# Binder design against the HTH-type transcriptional repressor RspR from Atribacteria

Target sequence: MALIKKDLFEEAYTIIKEMIMEGNLKPGERLVQEQIARNLGISRTPVMHALRILETEGLLTANPRTKVMQVRDLSQEELVTIFEIRLCIEPLATRYACQVITDEAVEELEKNFTAAFKNKNEKEYRRLDNKLHTYISEICPNRDLRDFTIRSGLISRFLIKGLIRPPRETYYEHLQVLEAFRKKQPQEAEKAMREHIKITLAYIQRSGKEE

Starting minibinder: NNSEEFKKKYKKLLKNLFSYAPSAKSSGPSLAEIKEKFWQDIMELLRIQREGGIDEESKQKIVISFLKILFTLEDKI

Folding the sequences together gives this model.
């Protein structure tokens, strides 16, 4: 039995994850191991390993009857749950991140958000939205809060839906968080993040009622 | 009523978390299956809370407690 090189697994994982995050593999889409292996030009074994890691991260689910892997298709109720959990954790993580985030990081994030917004580059804006929220969690000095956001797959789960609200609504909310970071105001950063998540939660709940 | 339904679901979630133990048996649930069941239980608990509500501070403490228990299980696997 041939040993599987780590770089083949990592390449398959990265490619498949990017396809999900960019929307090339759509929610509910079946992932057939043989087809993916053929398309990538590699054996099935590294593909199988990549799919199992993606399932553990919450990006894929196995159909209970057929056992076929598919891209997670989040219901409105699941989105509400995700954002309710984020409200319990992420604003506080943002307050702690304010204590450690560098001026250079804030400047880079603001520059990149502004460029993506002005250029109407929604793919890049989506990537930056994800990066802001994961970065806050990664630098948070409180280990439990860091673990809650990263290990729960909380961020990964909602990214499948893409942008829930358009950049023209969220851009200034992101700038309010970054401004509080710049001014070294931890409680204002927490407040800005809480309002940002609350507005999106209300939007999700309103959309569910219309159906 | 919703308060009684919340207590029932809360107790069920605790039972499920305590039953999630690593097994040497080949037929035990995978980590992905355990996390999915945990996720579904949390969704139901929060749905019930939205309708018959405990306060936001209590909700935060419950969510944090369950996440700590999940990661304790994950570390044992």
């Amino acid at each position: 039995m041939a040993l599987i090189k780590k770089d083949l697994f990592e390449e398959a994982y990265t490619i498949i994850k990017e396809m999900i995050m960019e929307g090339n593999l759509k929610p509910g889409e079946r992932l057939v191991q043989e087809q993916i292996a053929r398309n990538l030009g590699i054996s099935r074994t590294p593909v199988m390993h990549a799919l199992r890691i993606l399932e553990t991260e919450g990006l894929l689910t196995a159909n209970p009857r057929t056992k076929v892997m598919q891209v997670r298709d989040l219901s409105q109720e699941e989105l509400v749950t995700i954002f309710e959990i984020r409200l319990c954790i992420e604003p506080l993580a943002t307050r702690y991140a304010c204590q450690v985030i560098t001026d250079e990081a804030v400047e880079e994030l603001e520059k990149n958000f502004t460029a993506a917004f002005k250029n109407k580059n929604e793919k890049e804006y989506r990537r930056l939205d994800n990066k802001l929220h994961t970065y806050i969690s990664e630098i948070c000095p409180n280990r439990d809060l860091r673990d809650f956001t990263i290990r729960s797959g909380l961020i990964s789960r909602f990214l499948i839906k893409g942008l829930i609200r358009p950049p023209r609504e969220t851009y200034y909310e992101h700038l309010q968080v970054l401004e509080a970071f710049r001014k070294k105001q931890p409680q204002e950063a927490e407040k800005a993040m809480r309002e940002h998540i609350k507005i999106t939660l209300a939007y999700i709940q309103r959309s569910g009622k219309e159906e | 009523n919703n308060s009684e339904e919340f207590k029932k679901k809360y107790k069920k979630l605790l039972k499920n978390l305590f039953s999630y133990a690593p097994s040497a048996k080949s037929s035990g649930p995978s980590l992905a299956e355990i996390k999915e069941k945990f996720w579904q239980d949390i969704m139901e608990l929060l749905r019930i809370q939205r309708e018959g509500g405990i306060d936001e501070e209590s909700k935060q403490k419950i969510v944090i407690s369950f996440l700590k228990i999940l990661f304790t299980l994950e570390d044992k696997i």

All structures and binding effects described here are computed predictions, not measurements.

## Variant 1: R47->Y and V63->I

With R47->Y and V63->I in the binder, predicted binding is greatly reduced. In the starting design, R47 on helix 2 only grazes target E77, while V63 on helix 3 rests against target I85 and C88. Extra bulk may crowd either site, but the variant cannot be placed reliably on the target. The starting design remains the baseline.

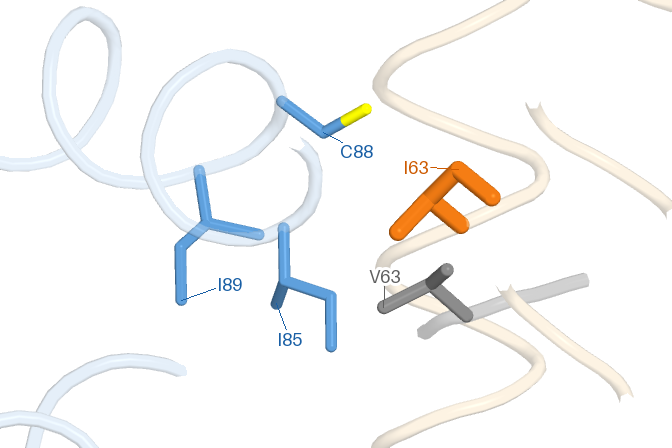
V63->I beside target I85, C88 and I89, with the old side chain gray, the new one orange and target residues blue. These views use one predicted model apiece and draw its polar contacts as dashes; some don't hold up in repeat predictions, and the text doesn't count them.

## Variant 2: L31->I and E36->L

The pair L31->I and E36->L is predicted to impair binding and is dropped. Binder L31 skims target T56, and binder E36 forms a salt bridge with target R72. Leucine cannot pair with that charge, a plausible cost, although the new binding geometry is uncertain.

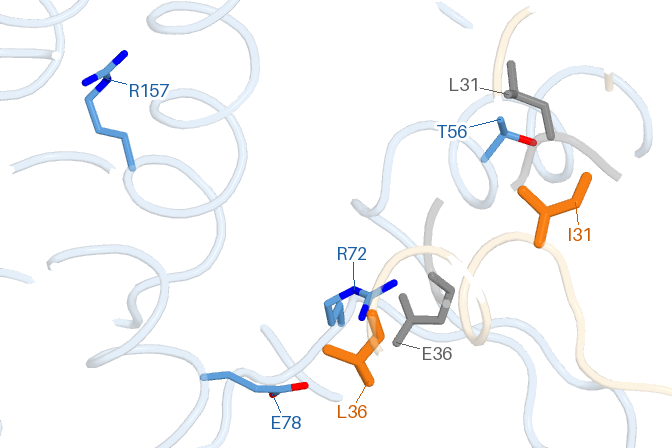
E36->L and L31->I with target T56, R72, E78 and R157.

## Variant 3: K35->L and F71->Y

Combining K35->L with F71->Y ranks far worse, so the baseline stands. Binder K35 hydrogen-bonds to the backbone of target R151, and binder F71 lies against target D147, F148, R151 and S152. Leucine removes a hydrogen-bond donor and tyrosine adds a hydroxyl to a contacting ring. No dependable model of the complex shows which matters more.

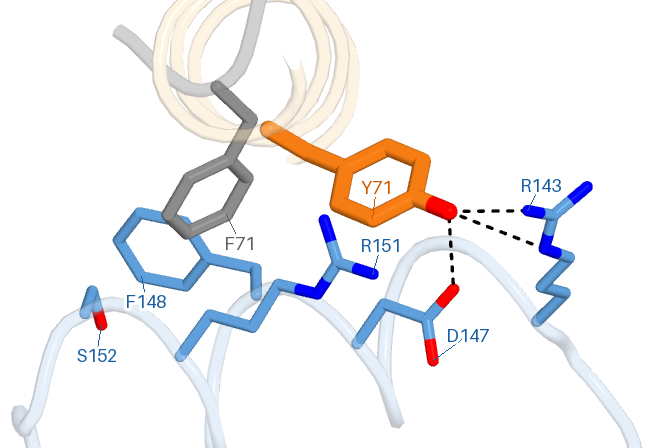
F71->Y with target D147, F148, R151 and S152.

## Variant 4: I64->F and S65->D

For I64->F with S65->D, the predicted effect is positive. On binder helix 3, I64 reaches only target F148, whereas F64 also touches C88 and I89. Binder R50 gains a hydrogen bond to target T81, and position 65 has no lasting contact before or after. Better filling of a hydrophobic patch by the ring is a reasonable inference, though the replacements are not separated. Both enter the baseline.

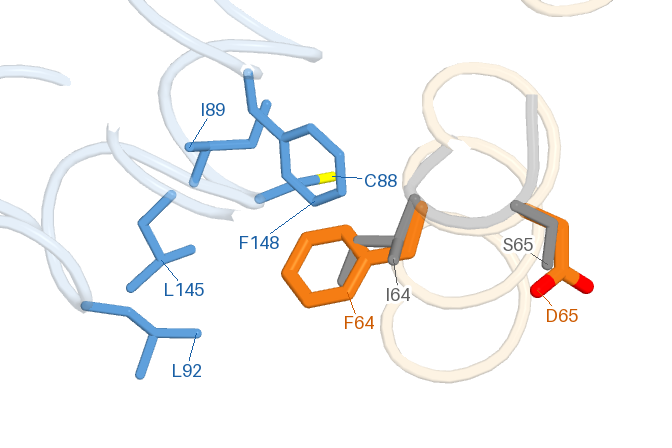
I64->F and S65->D with target C88, I89, L92, L145 and F148.

## Variant 5: F71->L

On its own, F71->L is predicted to improve binding and joins the baseline. The leucine keeps contact with target D147, F148 and R151 but gives up S152. Elsewhere, binder F64 gains target L145, while binder R50 loses target V80. A smaller, flexible hydrophobic side chain may let helix 3 settle more comfortably.

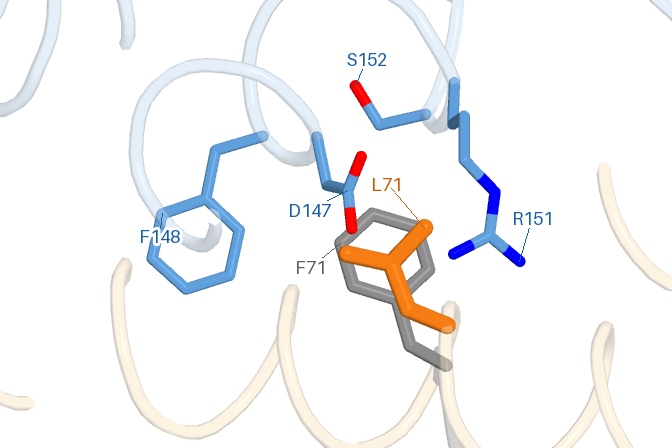
F71->L with target D147, F148, R151 and S152.

## Variant 6: Q49->Y and L71->F

The combination of Q49->Y and L71->F is computed to be unfavorable and is not kept. Binder position 49 has no persistent target contact with either side chain. F71 regains target S152, and binder F64 loses target L145. This mirrors variant 5 and suggests that the ring at 71 compromises packing farther along the helix.

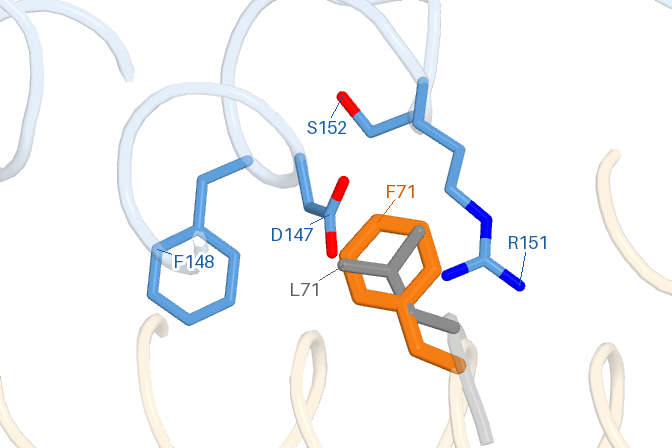
L71->F with target D147, F148, R151 and S152.

## Variant 7: K35->L

With K35->L alone, predicted binding is sharply reduced. In the baseline, this lysine hydrogen-bonds to the backbone of target T56 and R151, while leucine merely brushes T56. Binder W39 also loses its packing and backbone hydrogen bond at target S152, and binder M43 loses target I82, although R50 recovers target V80. The lysine's amino group appears to anchor this stretch of helix 2, so K35 stays.

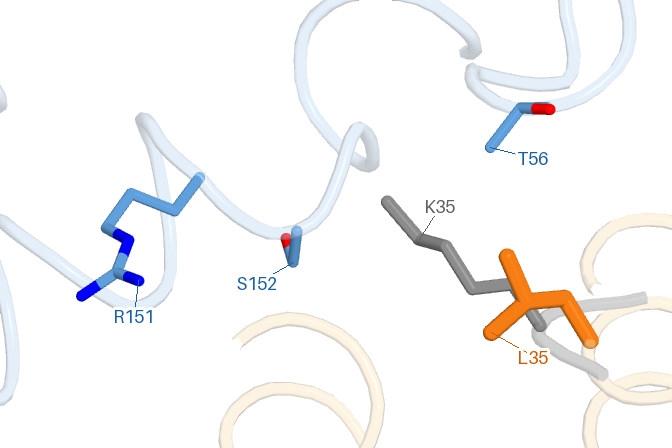
K35->L with target T56, R151 and S152.

## Variant 8: E74->I

After E74->I, predicted binding is essentially unchanged. Nonpolar contact with target R151 takes the place of a salt bridge to it. Binder I42 gains target I85, while binder K59, V63 and F64 lose target C88, I89 and L145, respectively. This salt bridge seems dispensable, perhaps because binder D75 can pair with the same arginine. The baseline retains E74.

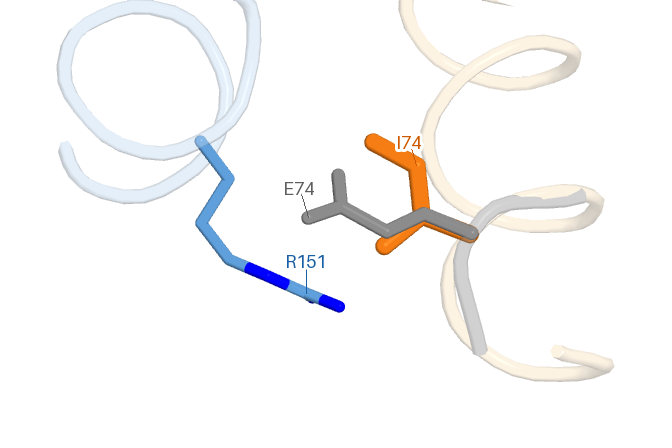
E74->I with target R151.

## Variant 9: D41->F and I69->T

Together, D41->F and I69->T have a strongly negative predicted effect and are discarded. Neither binder residue holds a steady target contact, and the variant's placement is unreliable, so the contacts offer no explanation. A disturbance of the binder's own fold is possible.

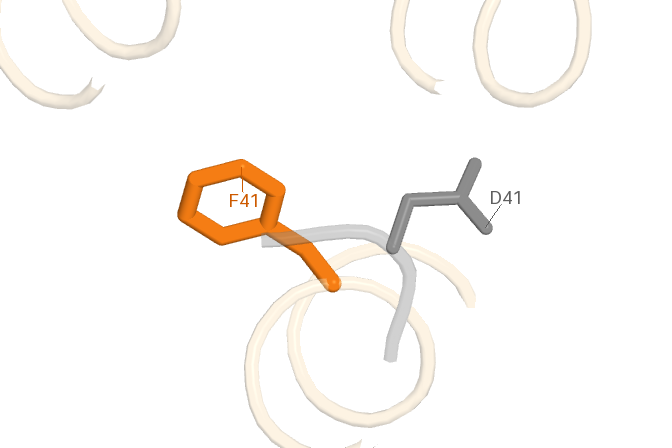
D41->F, with the variant laid onto the baseline pose and no target residue close enough to draw.

## Variant 10: L46->T and R50->H

The variant carrying L46->T and R50->H ranks far worse and is set aside. Binder L46 sits against target T81 and I85, while binder R50 hydrogen-bonds to T81 and forms a salt bridge with E84. Histidine is shorter and mostly neutral, and threonine is less suited to a helix than leucine. Either could contribute, and the resulting complex is uncertain.

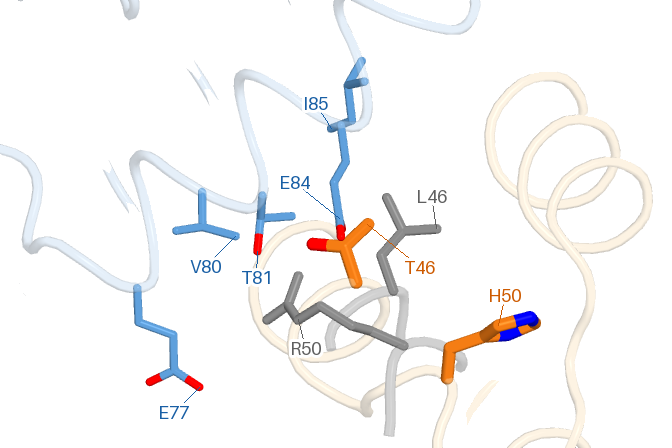
R50->H and L46->T laid onto the baseline pose, with target E77, V80, T81, E84 and I85.

## Variant 11: L70->K

L70->K is predicted to impair binding, leaving the baseline as it is. Both side chains only graze target S152, yet binder K35 and W39 lose their hydrogen bonds to the target backbone, while M43 gains target E77. A positive charge here may unsettle the nearby polar network on helix 2.

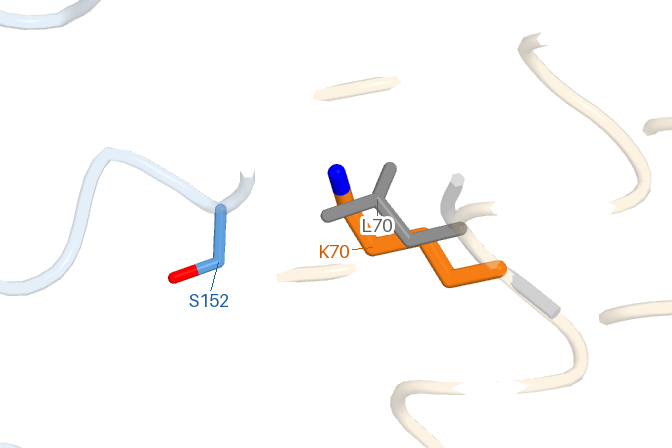
L70->K with target S152.

## Variant 12: I42->N and L71->F

Pairing I42->N with L71->F is computed to be highly unfavorable, and neither is adopted. Binder I42 has no stable target contact, while L71 meets target D147, F148 and R151. The model cannot position this variant with confidence. Phenylalanine at 71 already ranks below leucine, and asparagine at 42 may also weaken the binder's helix.

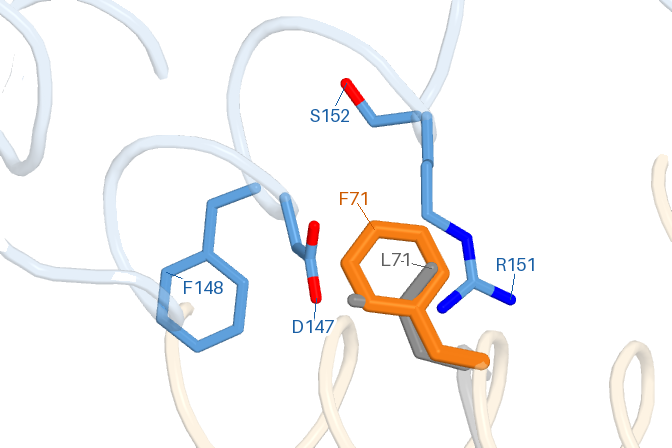
L71->F with target D147, F148, R151 and S152.

## Variant 13: E74->K and D75->N

With E74->K and D75->N, predicted binding is much reduced, and the baseline holds. Both original binder residues form salt bridges with target R151. The new arrangement is unresolved, but the replacements remove all negative charge from this pair and add a positive one. Given that E74->I is tolerated, the cost may come from losing D75, from repulsion, or from both.

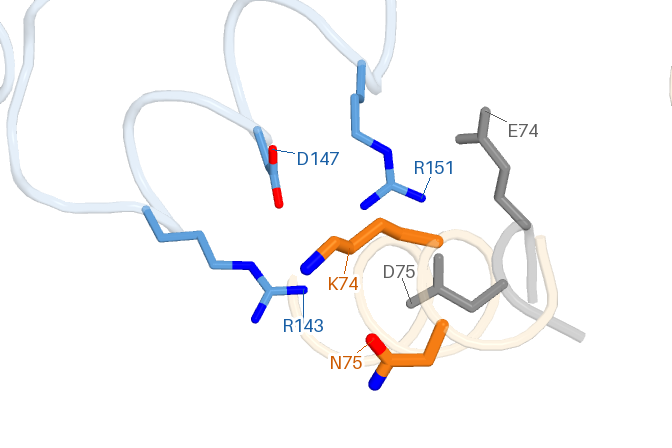
E74->K and D75->N laid onto the baseline pose, with target R143, D147 and R151.

## Variant 14: L31->Q and F64->L

The predicted effect of L31->Q with F64->L is strongly negative, so both are dropped. In the baseline, binder L31 leans on target T56 and binder F64 on target L145 and F148. One replacement adds polarity and the other shrinks a hydrophobic side chain. Poorer packing is plausible, but no trustworthy pose confirms it.

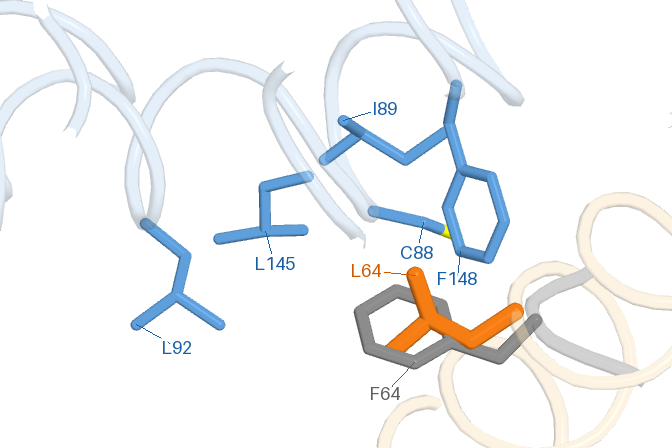
F64->L with target C88, I89, L92, L145 and F148.

## Variant 15: R50->K and F64->H

R50->K combined with F64->H ranks far below the baseline and is not retained. Lysine keeps the charge but lacks the broad guanidinium group with which binder R50 engages target T81 and E84. Histidine puts a polar ring where binder F64 meets target L145 and F148. With the complex poorly defined, neither replacement can be singled out.

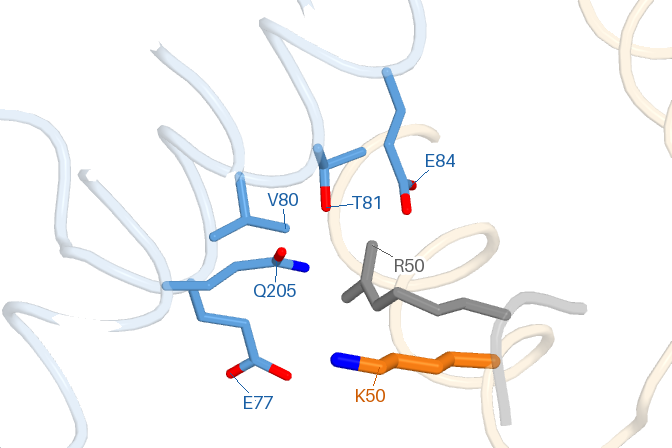
R50->K laid onto the baseline pose, with target E77, V80, T81 and E84.

## Variant 16: L46->A and K59->F

With L46->A and K59->F, predicted binding is improved, and both enter the baseline. Binder A46 keeps target T81 but loses I85. Binder F59 gives up lysine's salt bridge to target E84 and keeps contact with C88. Binder K68 adds packing against target D144, while V63 loses target I85 and I89. These mostly lost contacts do not readily explain the gain, though alanine favors helices and a ring may cover C88 better.

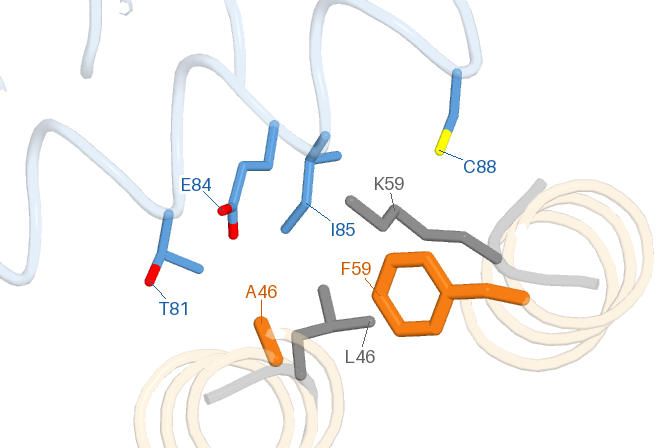
L46->A and K59->F with target T81, E84, I85 and C88.

## Variant 17: P29->A and Q60->E

P29->A with Q60->E is computed to be unfavorable and is not carried forward. Binder position 29, in a loop, stays clear of lasting target contact. E60 still touches target C88 but loses the hydrogen bond that Q60 makes to its backbone. A carboxylate cannot donate as an amide does, which may account for the decline.

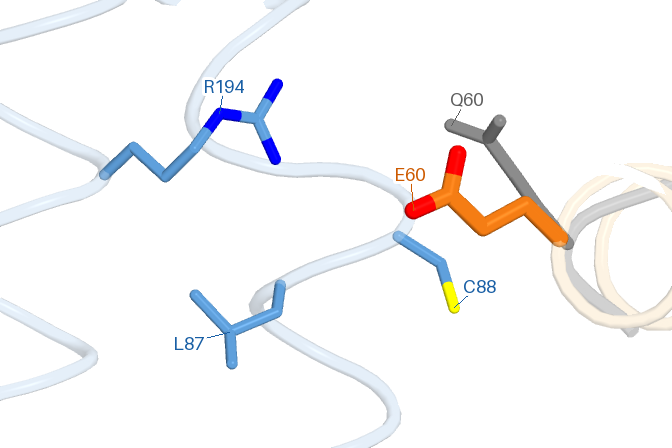
Q60->E with target L87, C88 and R194.

## Variant 18: Q60->E and L71->F

Q60->E together with L71->F is predicted to impair binding severely, and the baseline is kept. E60 again lacks the hydrogen bond to target C88, and F71 again reaches target S152. Binder K35 loses its bond to target T56 and its contact with S152, and binder E36 loses a salt bridge to target R157, while M43 gains target E77. The costs of the two replacements may compound.

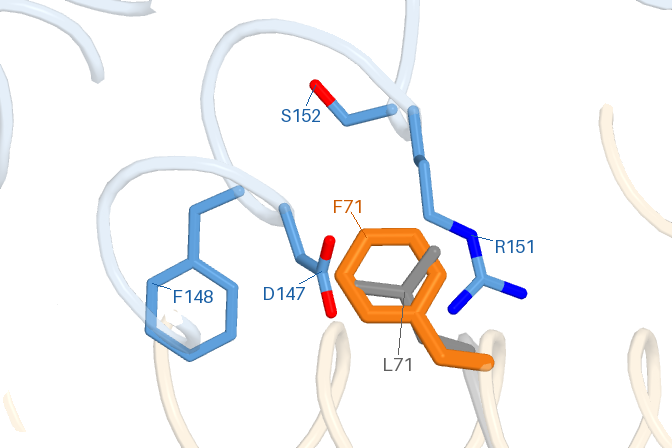
L71->F with target D147, F148, R151 and S152.

## The final design

The best design is variant 16, which carries L46->A, K59->F, I64->F, S65->D and F71->L. It ranks far better than the start, and its interface is predicted with confidence.

Final sequence: NNSEEFKKKYKKLLKNLFSYAPSAKSSGPSLAEIKEKFWQDIMELARIQREGGIDEESFQKIVFDFLKILLTLEDKI

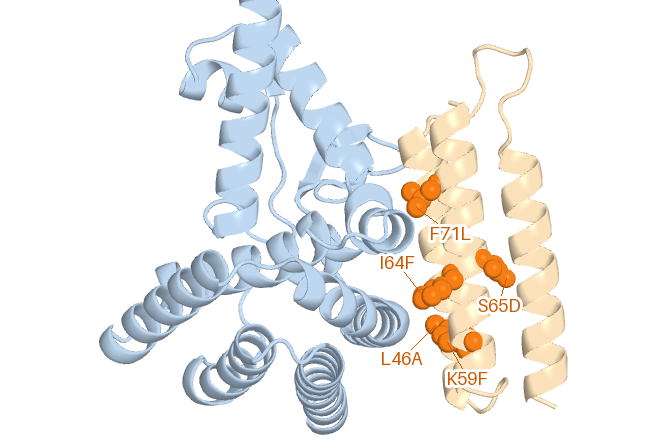
The final complex, with the target pale blue, the binder pale orange and side chains that differ from the start as orange spheres.

## What the target wants from a binder

On binder helix 3, the predictions favor a large nonpolar ring at 64, facing target C88, I89, L92, L145 and F148, and leucine rather than phenylalanine at 71. They also favor a hydrogen-bond donor at 60 for the C88 backbone and some negative charge at 74 or 75 opposite target R151. F59 and A46 are supported only as a pair, and D65 only alongside F64.

On helix 2, the clearest predicted need is K35, which bonds to the target backbone at T56 and R151. Binder E36, paired with target R72 and R157, and binder R50, paired with target E77 and E84, appear worth keeping, although neither is varied alone. Binder W39 and M43 supply hydrophobic contact around target I82, and L67 does so at target F148, but their alternatives are untested.

The predictions argue against a nonpolar replacement for K35, lysine at 70 and an aromatic ring at 71. With less certainty, they disfavor glutamate at 60, a smaller or polar residue at 64 and a net positive charge at 74 and 75. Positions without target contact also deserve care, since replacing 41 and 69 together sharply reduces predicted binding.